Improving a nanobody against a Bacteroidota four helix bundle protein

The target is a four helix bundle protein from Bacteroidota, possibly a single domain of it: MKGSENIIVKLTFDFALEIINYCETLEANKRFVIANQLLKSGTSIGTNVREAQNAESKKDFIHKFKIAAKEIEETIYWLDLCHFSKSYPDCSHLKTQIQPITKIIKI

The starting nanobody, numbered sequentially along its chain, is: QVQLVESGGGLVQAGGSLRLSCAASGFTIIRKVLYWYRQAPGKEREWVAAIVQKTGETEYADSVKGRFTISRDNAKNTVYLQMNSLKPEDTAVYYCYVYKGRSYWGQGTQVTVSA

Every structure and binding outcome described here is a computed prediction, and none has been measured.

What happens when the nanobody takes Ala50 to Leu in CDR2, with Tyr99 to Trp and Arg102 to Leu in CDR3? The variant ranks far worse than its parent, the starting design, and is set aside. In the parent, Tyr99 lies against the target's Asp14 and Glu18 and hydrogen bonds to Glu18, while Ala50 and Arg102 only graze the target's Ile7 and Glu18, respectively. The model cannot place the variant with confidence. Added bulk at 50 or 99 may be responsible, but the three substitutions cannot be separated.

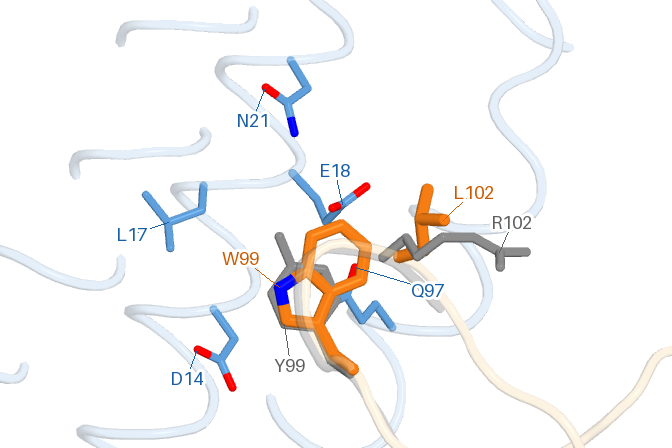
Tyr99 to Trp and Arg102 to Leu are overlaid on the parent's pose near the target's Asp14, Glu18 and Gln97, with old side chains gray, new ones orange and target residues blue. The close-ups each come from a single predicted structure, whose polar contacts are dashed; only those that persist from model to model count as bonds in the text.

How does Lys54 to Arg, in CDR2, affect the design? It is predicted to be harmless but no help, so the parent stays. Neither side chain keeps a lasting contact with the target, which probably leaves little to gain or lose by exchanging one positive group for another.

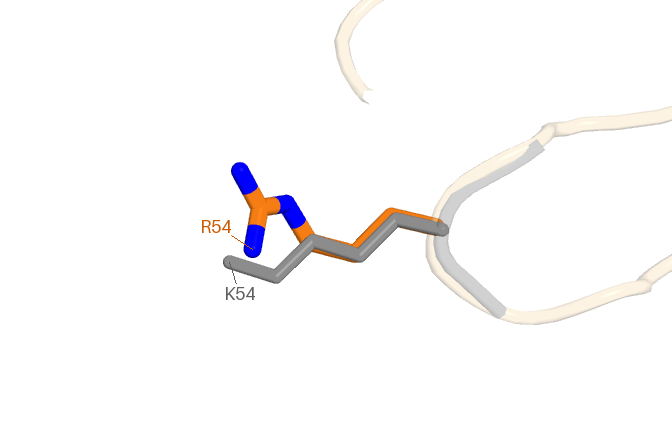
Lys54 to Arg is shown in the variant's pose, with no target residue close enough to draw.

What follows from Val52 to Ile in CDR2, together with Tyr99 to His and Gly101 to Leu in CDR3? By the model, this variant is far less likely to bind, and it is dropped. The parent's Val52 rests on the target's Ile7 and Lys10, and Gly101 brushes the target's Glu18. No reliable pose emerges for the variant. Histidine may not reach Glu18 as tyrosine does, or leucine may restrict a loop that needs glycine's flexibility.

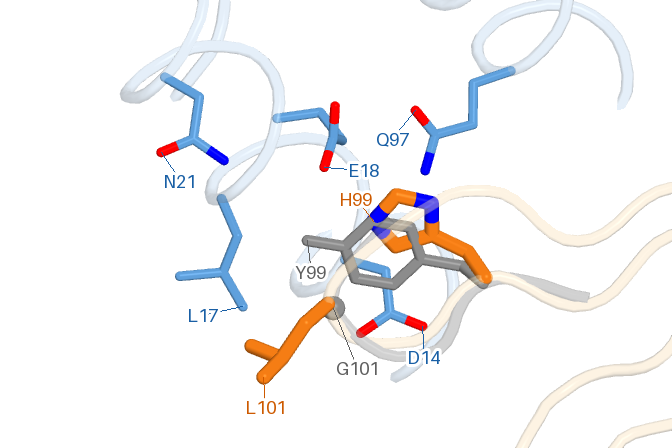
Tyr99 to His and Gly101 to Leu are overlaid on the parent's pose beside the target's Asp14, Glu18 and Asn21.

What does Tyr35 to Arg do in CDR1? This single substitution makes a far poorer predicted binder and is not kept. Tyr35 sits against the target's Leu11 and Pro100, both nonpolar, and with arginine the model finds no convincing complex. The likely reason is that a flat ring suits this greasy patch, whereas a charged group would give up water there without finding a partner.

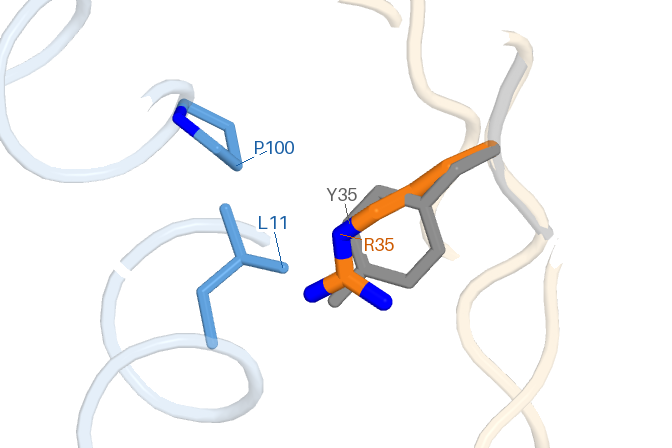
Tyr35 to Arg is overlaid on the parent's pose next to the target's Leu11 and Pro100.

How does the nanobody fare with Ser103 to Asp in CDR3? It is predicted to bind better, and this variant becomes the parent. Serine scarcely meets the target's His93, but aspartate settles against it, and a carboxylate is a plausible partner for a histidine ring. Elsewhere, Tyr99 now also reaches His93, framework Trp47 meets the target's Ile104, and Glu57 of CDR2 gains a hydrogen bond to the backbone of the target's Asn6. The benefit belongs to this one substitution, and may come partly from a small adjustment of the whole pose.

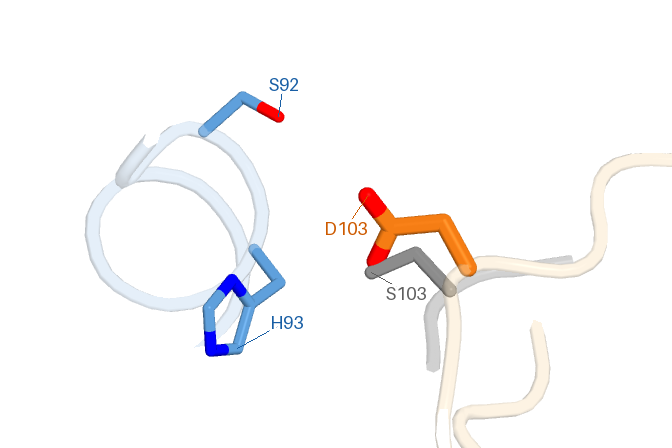
Ser103 to Asp is shown in the variant's pose with the target's Ser92 and His93.

What comes of Ile51 to Asp and Glu59 to Asp in CDR2, plus Tyr99 to Glu? The set is predicted to be very harmful, so the parent is unchanged. Ile51 has only slight contact with the target's Ile7, Glu59 lies across the target's Ile7 and Ile104, and Tyr99 engages the target's Glu18 and His93. The variant has no dependable pose. Glu99 would face Glu18 with the same charge, and Asp51 puts a charge where a hydrophobic residue usually supports the nanobody's fold; either could contribute.

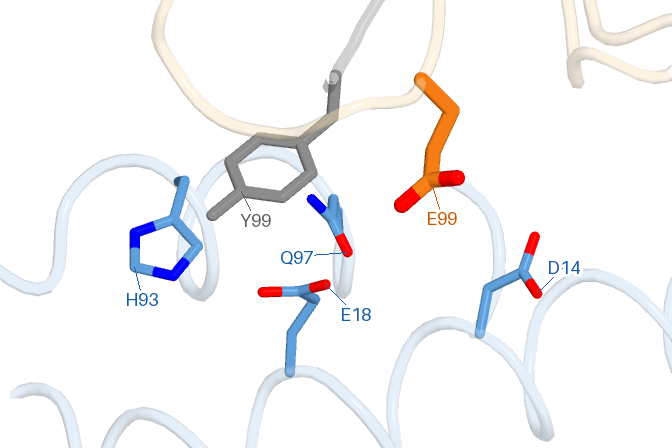
Tyr99 to Glu is overlaid on the parent's pose among the target's Asp14, Glu18, His93 and Gln97.

What is the effect of Ala50 to Trp alone? The variant ranks far worse and is discarded. Alanine just reaches the target's Ile7, and with tryptophan the model no longer settles on a binding position. Although the neighboring target surface is hydrophobic, there is probably too little room for a double ring. A light contact need not mean an empty pocket.

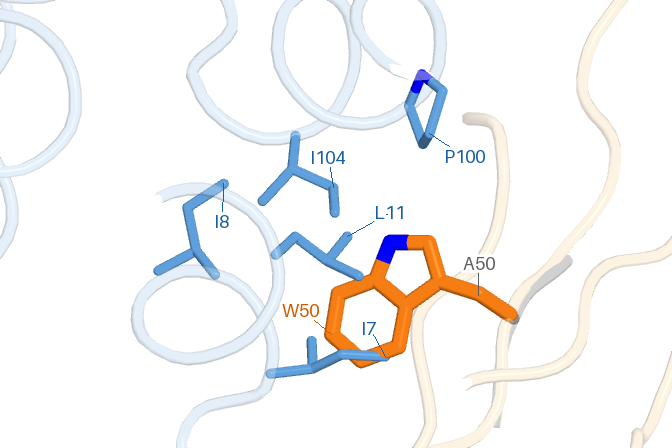
Ala50 to Trp is overlaid on the parent's pose near the target's Ile7, Leu11, Pro100 and Ile104.

Where does Glu59 to Ser lead when joined by Tyr97 to Phe and Tyr99 to Phe in CDR3? Predicted binding is far worse, and none of the three is carried forward. In the parent, Glu59 covers the target's Ile7 and Ile104, Tyr97 leans on the target's Thr96, and Tyr99 hydrogen bonds to the target's Glu18. The variant's pose is too uncertain to read. Phe99 lacks the hydroxyl for that bond and Ser59 offers less surface, but neither loss is tested separately.

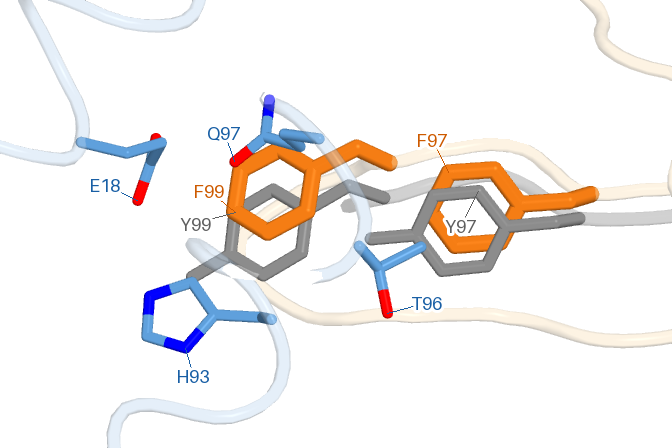
Tyr99 to Phe and Tyr97 to Phe are shown with the target's Glu18, His93, Thr96 and Gln97.

What happens with Tyr99 to Met by itself? The model rates binding far less likely, and the parent remains. Tyrosine spans the target's Glu18 and His93 and hydrogen bonds to the former, whereas the methionine variant yields no trustworthy complex. One reading is that methionine still takes up space between these polar residues without offering them a good polar partner.

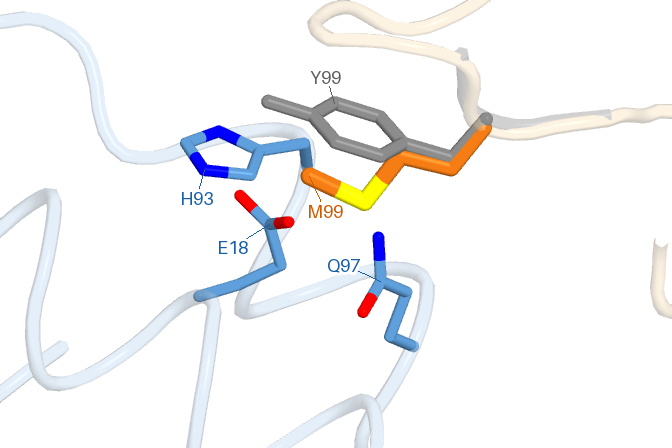
Tyr99 to Met is overlaid on the parent's pose beside the target's Glu18, His93 and Gln97.

How do Val33 to Thr in CDR1, Val52 to Thr and Tyr97 to Asn act together? They give a poorer predicted binder, which is not kept. Val33 rests on the target's Lys10 and Leu11, but Thr33 only skims Leu11, and Asn97 loses tyrosine's contact with the target's Thr96. Thr52 keeps the target's Ile7 and adds Lys10. Glu57 trades its hydrogen bonds to the backbone of the target's Asn6 and Ile7 for one to the Asn6 side chain. Reduced nonpolar contact at 33 and 97 is a plausible cause, though unproven.

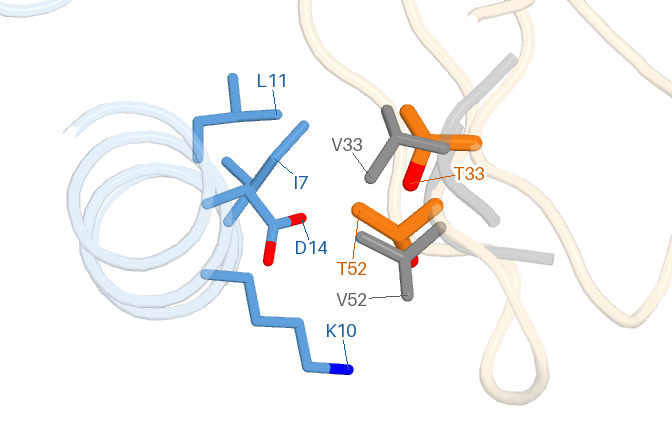
Val52 to Thr and Val33 to Thr are shown with the target's Ile7, Lys10, Leu11 and Asp14.

What results from Glu57 to Asn, Glu59 to Met and Tyr99 to Arg? This combination ranks far worse and is left behind. The parent's Glu57 lies along the target's Glu5, Asn6 and Ile7, bonding to the backbone of the last two, and the shorter asparagine may not reach as well. Methionine might seem suited to the target's Ile7 and Ile104, and arginine to its Glu18, but with no credible pose there is no evidence for either pairing.

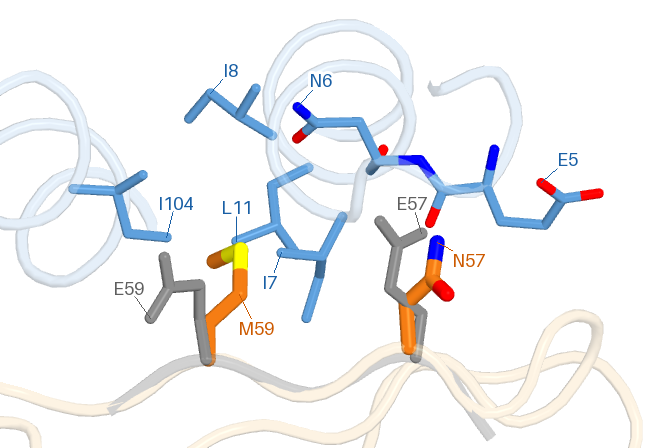
Glu57 to Asn and Glu59 to Met are overlaid on the parent's pose near the target's Glu5, Asn6, Ile7 and Ile104.

What about Lys32 to Arg in CDR1, Thr58 to Ala in CDR2 and Tyr99 to Ala? The variant is more likely to bind, by the model, and takes over as parent. Ala99 gives up the target's Glu18 and His93 and touches its Gln97 instead. Glu18 now accepts a hydrogen bond from the backbone of Gly101 and is lightly met by Arg32, where lysine had no stable contact. Tyr97 gains a bond to the backbone of His93, while position 58 still just grazes the target's Ile7.

There are costs: Glu57 loses both bonds to the target's backbone, framework Arg45 loses its backbone bond to the target's Gln99, and Asp103 nears the like charge of the target's Asp90. A tiny residue at 99 may let CDR3 settle closer, as methionine could not, but the gain belongs to the three substitutions jointly.

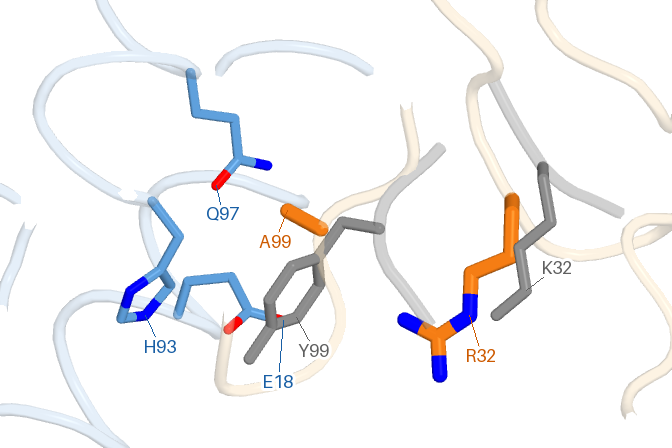
Tyr99 to Ala and Lys32 to Arg are shown with the target's Glu18, His93 and Gln97.

How does this parent respond to Ala50 to Ile, Glu59 to Asp and Gly101 to Ser? The variant is predicted to bind far worse and is rejected. Ile50 contacts the target's Ile7 and Leu11 more fully than alanine does, Asp59 keeps the target's Ile7 and Ile104, and Ser101 keeps the backbone bond to its Glu18. Only Asp103's contact with the target's Ser92 disappears. These contacts do not explain so large a drop, although every variant that enlarges position 50 has fared badly.

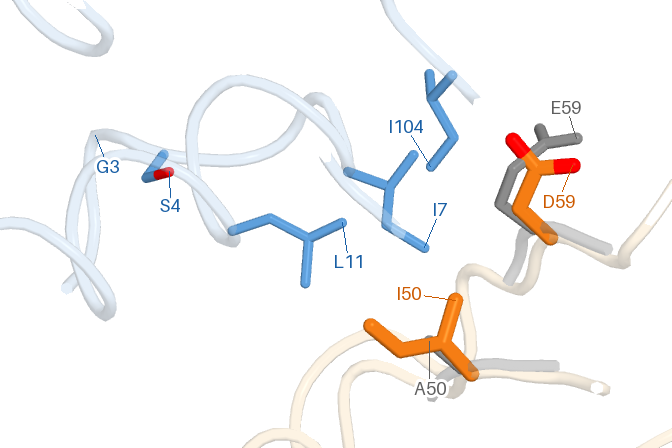
Glu59 to Asp and Ala50 to Ile are shown with the target's Ser4, Ile7, Leu11 and Ile104.

What do Tyr35 to Phe, Val52 to Ile and Gly101 to Ser bring? Together they are predicted to be harmful, and the parent stands. Phe35 still meets the target's Leu11 and Pro100, and Ile52 its Ile7 and Lys10. Ser101 bonds through its backbone to the target's His93 as well as Glu18, while Asp103 moves away from the target's Asp90 and Ser92. Both Ser101 variants lose the Ser92 contact, hinting at a shifted loop, but the cause of the decline is unclear.

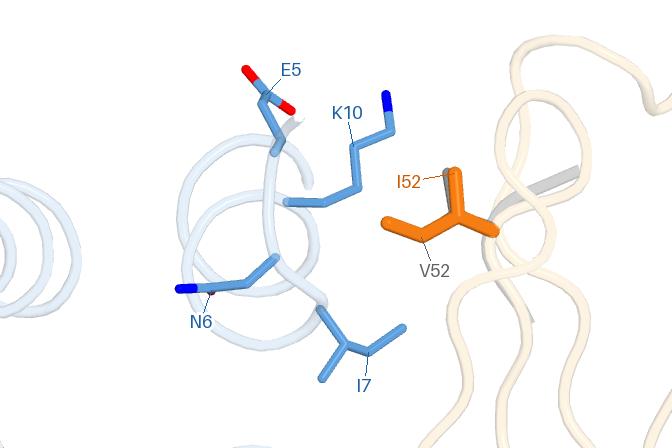
Val52 to Ile is shown with the target's Glu5, Asn6, Ile7 and Lys10.

What does Thr55 to Asp do in CDR2? The variant ranks about level with the parent and is not adopted. Threonine has no persistent contact, whereas aspartate forms a salt bridge with the target's Lys10, and Val33 picks up the target's Asp14. An exposed salt bridge often gains little because both charges already interact well with water, which may be the case here.

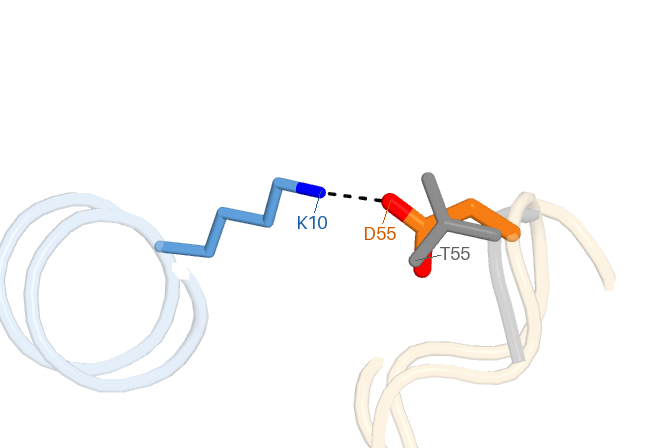
Thr55 to Asp is shown with the target's Lys10.

And what if Thr55 to Asp comes with Val52 to Ala and Ala58 to Val? The result is a better predicted binder, and all three are kept. Asp55 again pairs with the target's Lys10, Ala52 retains the target's Ile7 and Lys10, and Val58 remains at the fringe of Ile7. The backbone of Gln53 gains a hydrogen bond to Lys10, Arg32 forms a salt bridge with the target's Glu18, and Val33 reaches its Asp14, though Tyr35 loses its Leu11. Since Asp55 alone is neutral, the change at 52 or 58 seems necessary; perhaps the smaller Ala52 lets CDR2 close around Lys10.

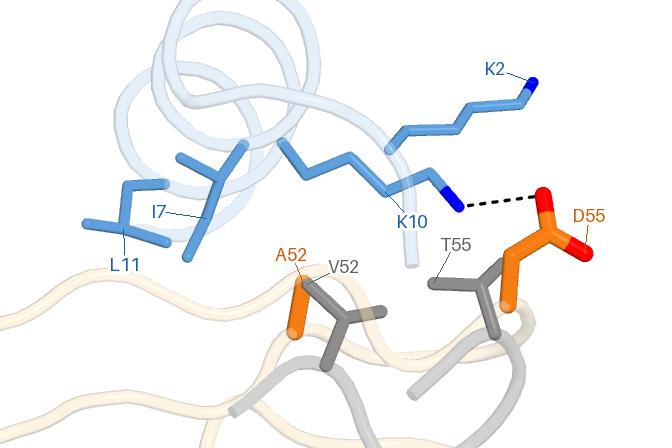
Val52 to Ala and Thr55 to Asp are shown with the target's Lys2, Ile7, Lys10 and Leu11.

This last variant is the best overall, ranking far better than the start with a confidently predicted interface. It carries Lys32 to Arg, Val52 to Ala, Thr55 to Asp, Thr58 to Val, Tyr99 to Ala and Ser103 to Asp.

Its sequence is: QVQLVESGGGLVQAGGSLRLSCAASGFTIIRRVLYWYRQAPGKEREWVAAIAQKDGEVEYADSVKGRFTISRDNAKNTVYLQMNSLKPEDTAVYYCYVAKGRDYWGQGTQVTVSA

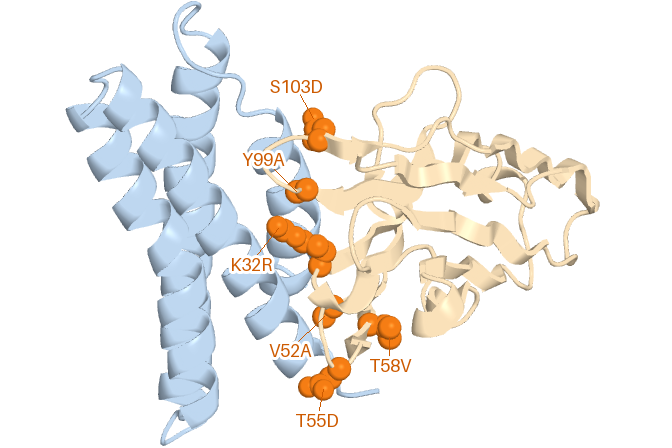
The whole final complex is shown with the target pale blue, the nanobody pale orange and the side chains that differ from the start as orange spheres.

The predictions favor a binder that covers this target's nonpolar helical surface with aromatic and compact hydrophobic side chains. Tyr35 and Trp47 lie on the target's Pro100, with Trp47 extending to its Lys103 and Ile104. Tyr37, Tyr97 and Trp105 gather around the target's Thr96, Val33 covers its Leu11, and Ala52 and Glu59 meet its Ile7.

Around that surface, the model favors matched polar groups. The acidic Asp55 and Glu57 and the backbone of Gln53 engage the target's Lys10, while the basic Arg32 and the backbone of Gly101 engage its Glu18. Asp103, beside the target's Ser92 and His93, is the one substitution predicted to help on its own.

The best design keeps positions 50, 52, 99 and 101 small, though only position 50 has a lone substitution pointing to limited room. The predictions argue against arginine at 35, tryptophan at 50 and methionine at 99, each harmful alone. Less directly, they discourage other enlargements at 50 and 101, and replacing Glu59 or Tyr97, all of which appear only in combinations that rank worse.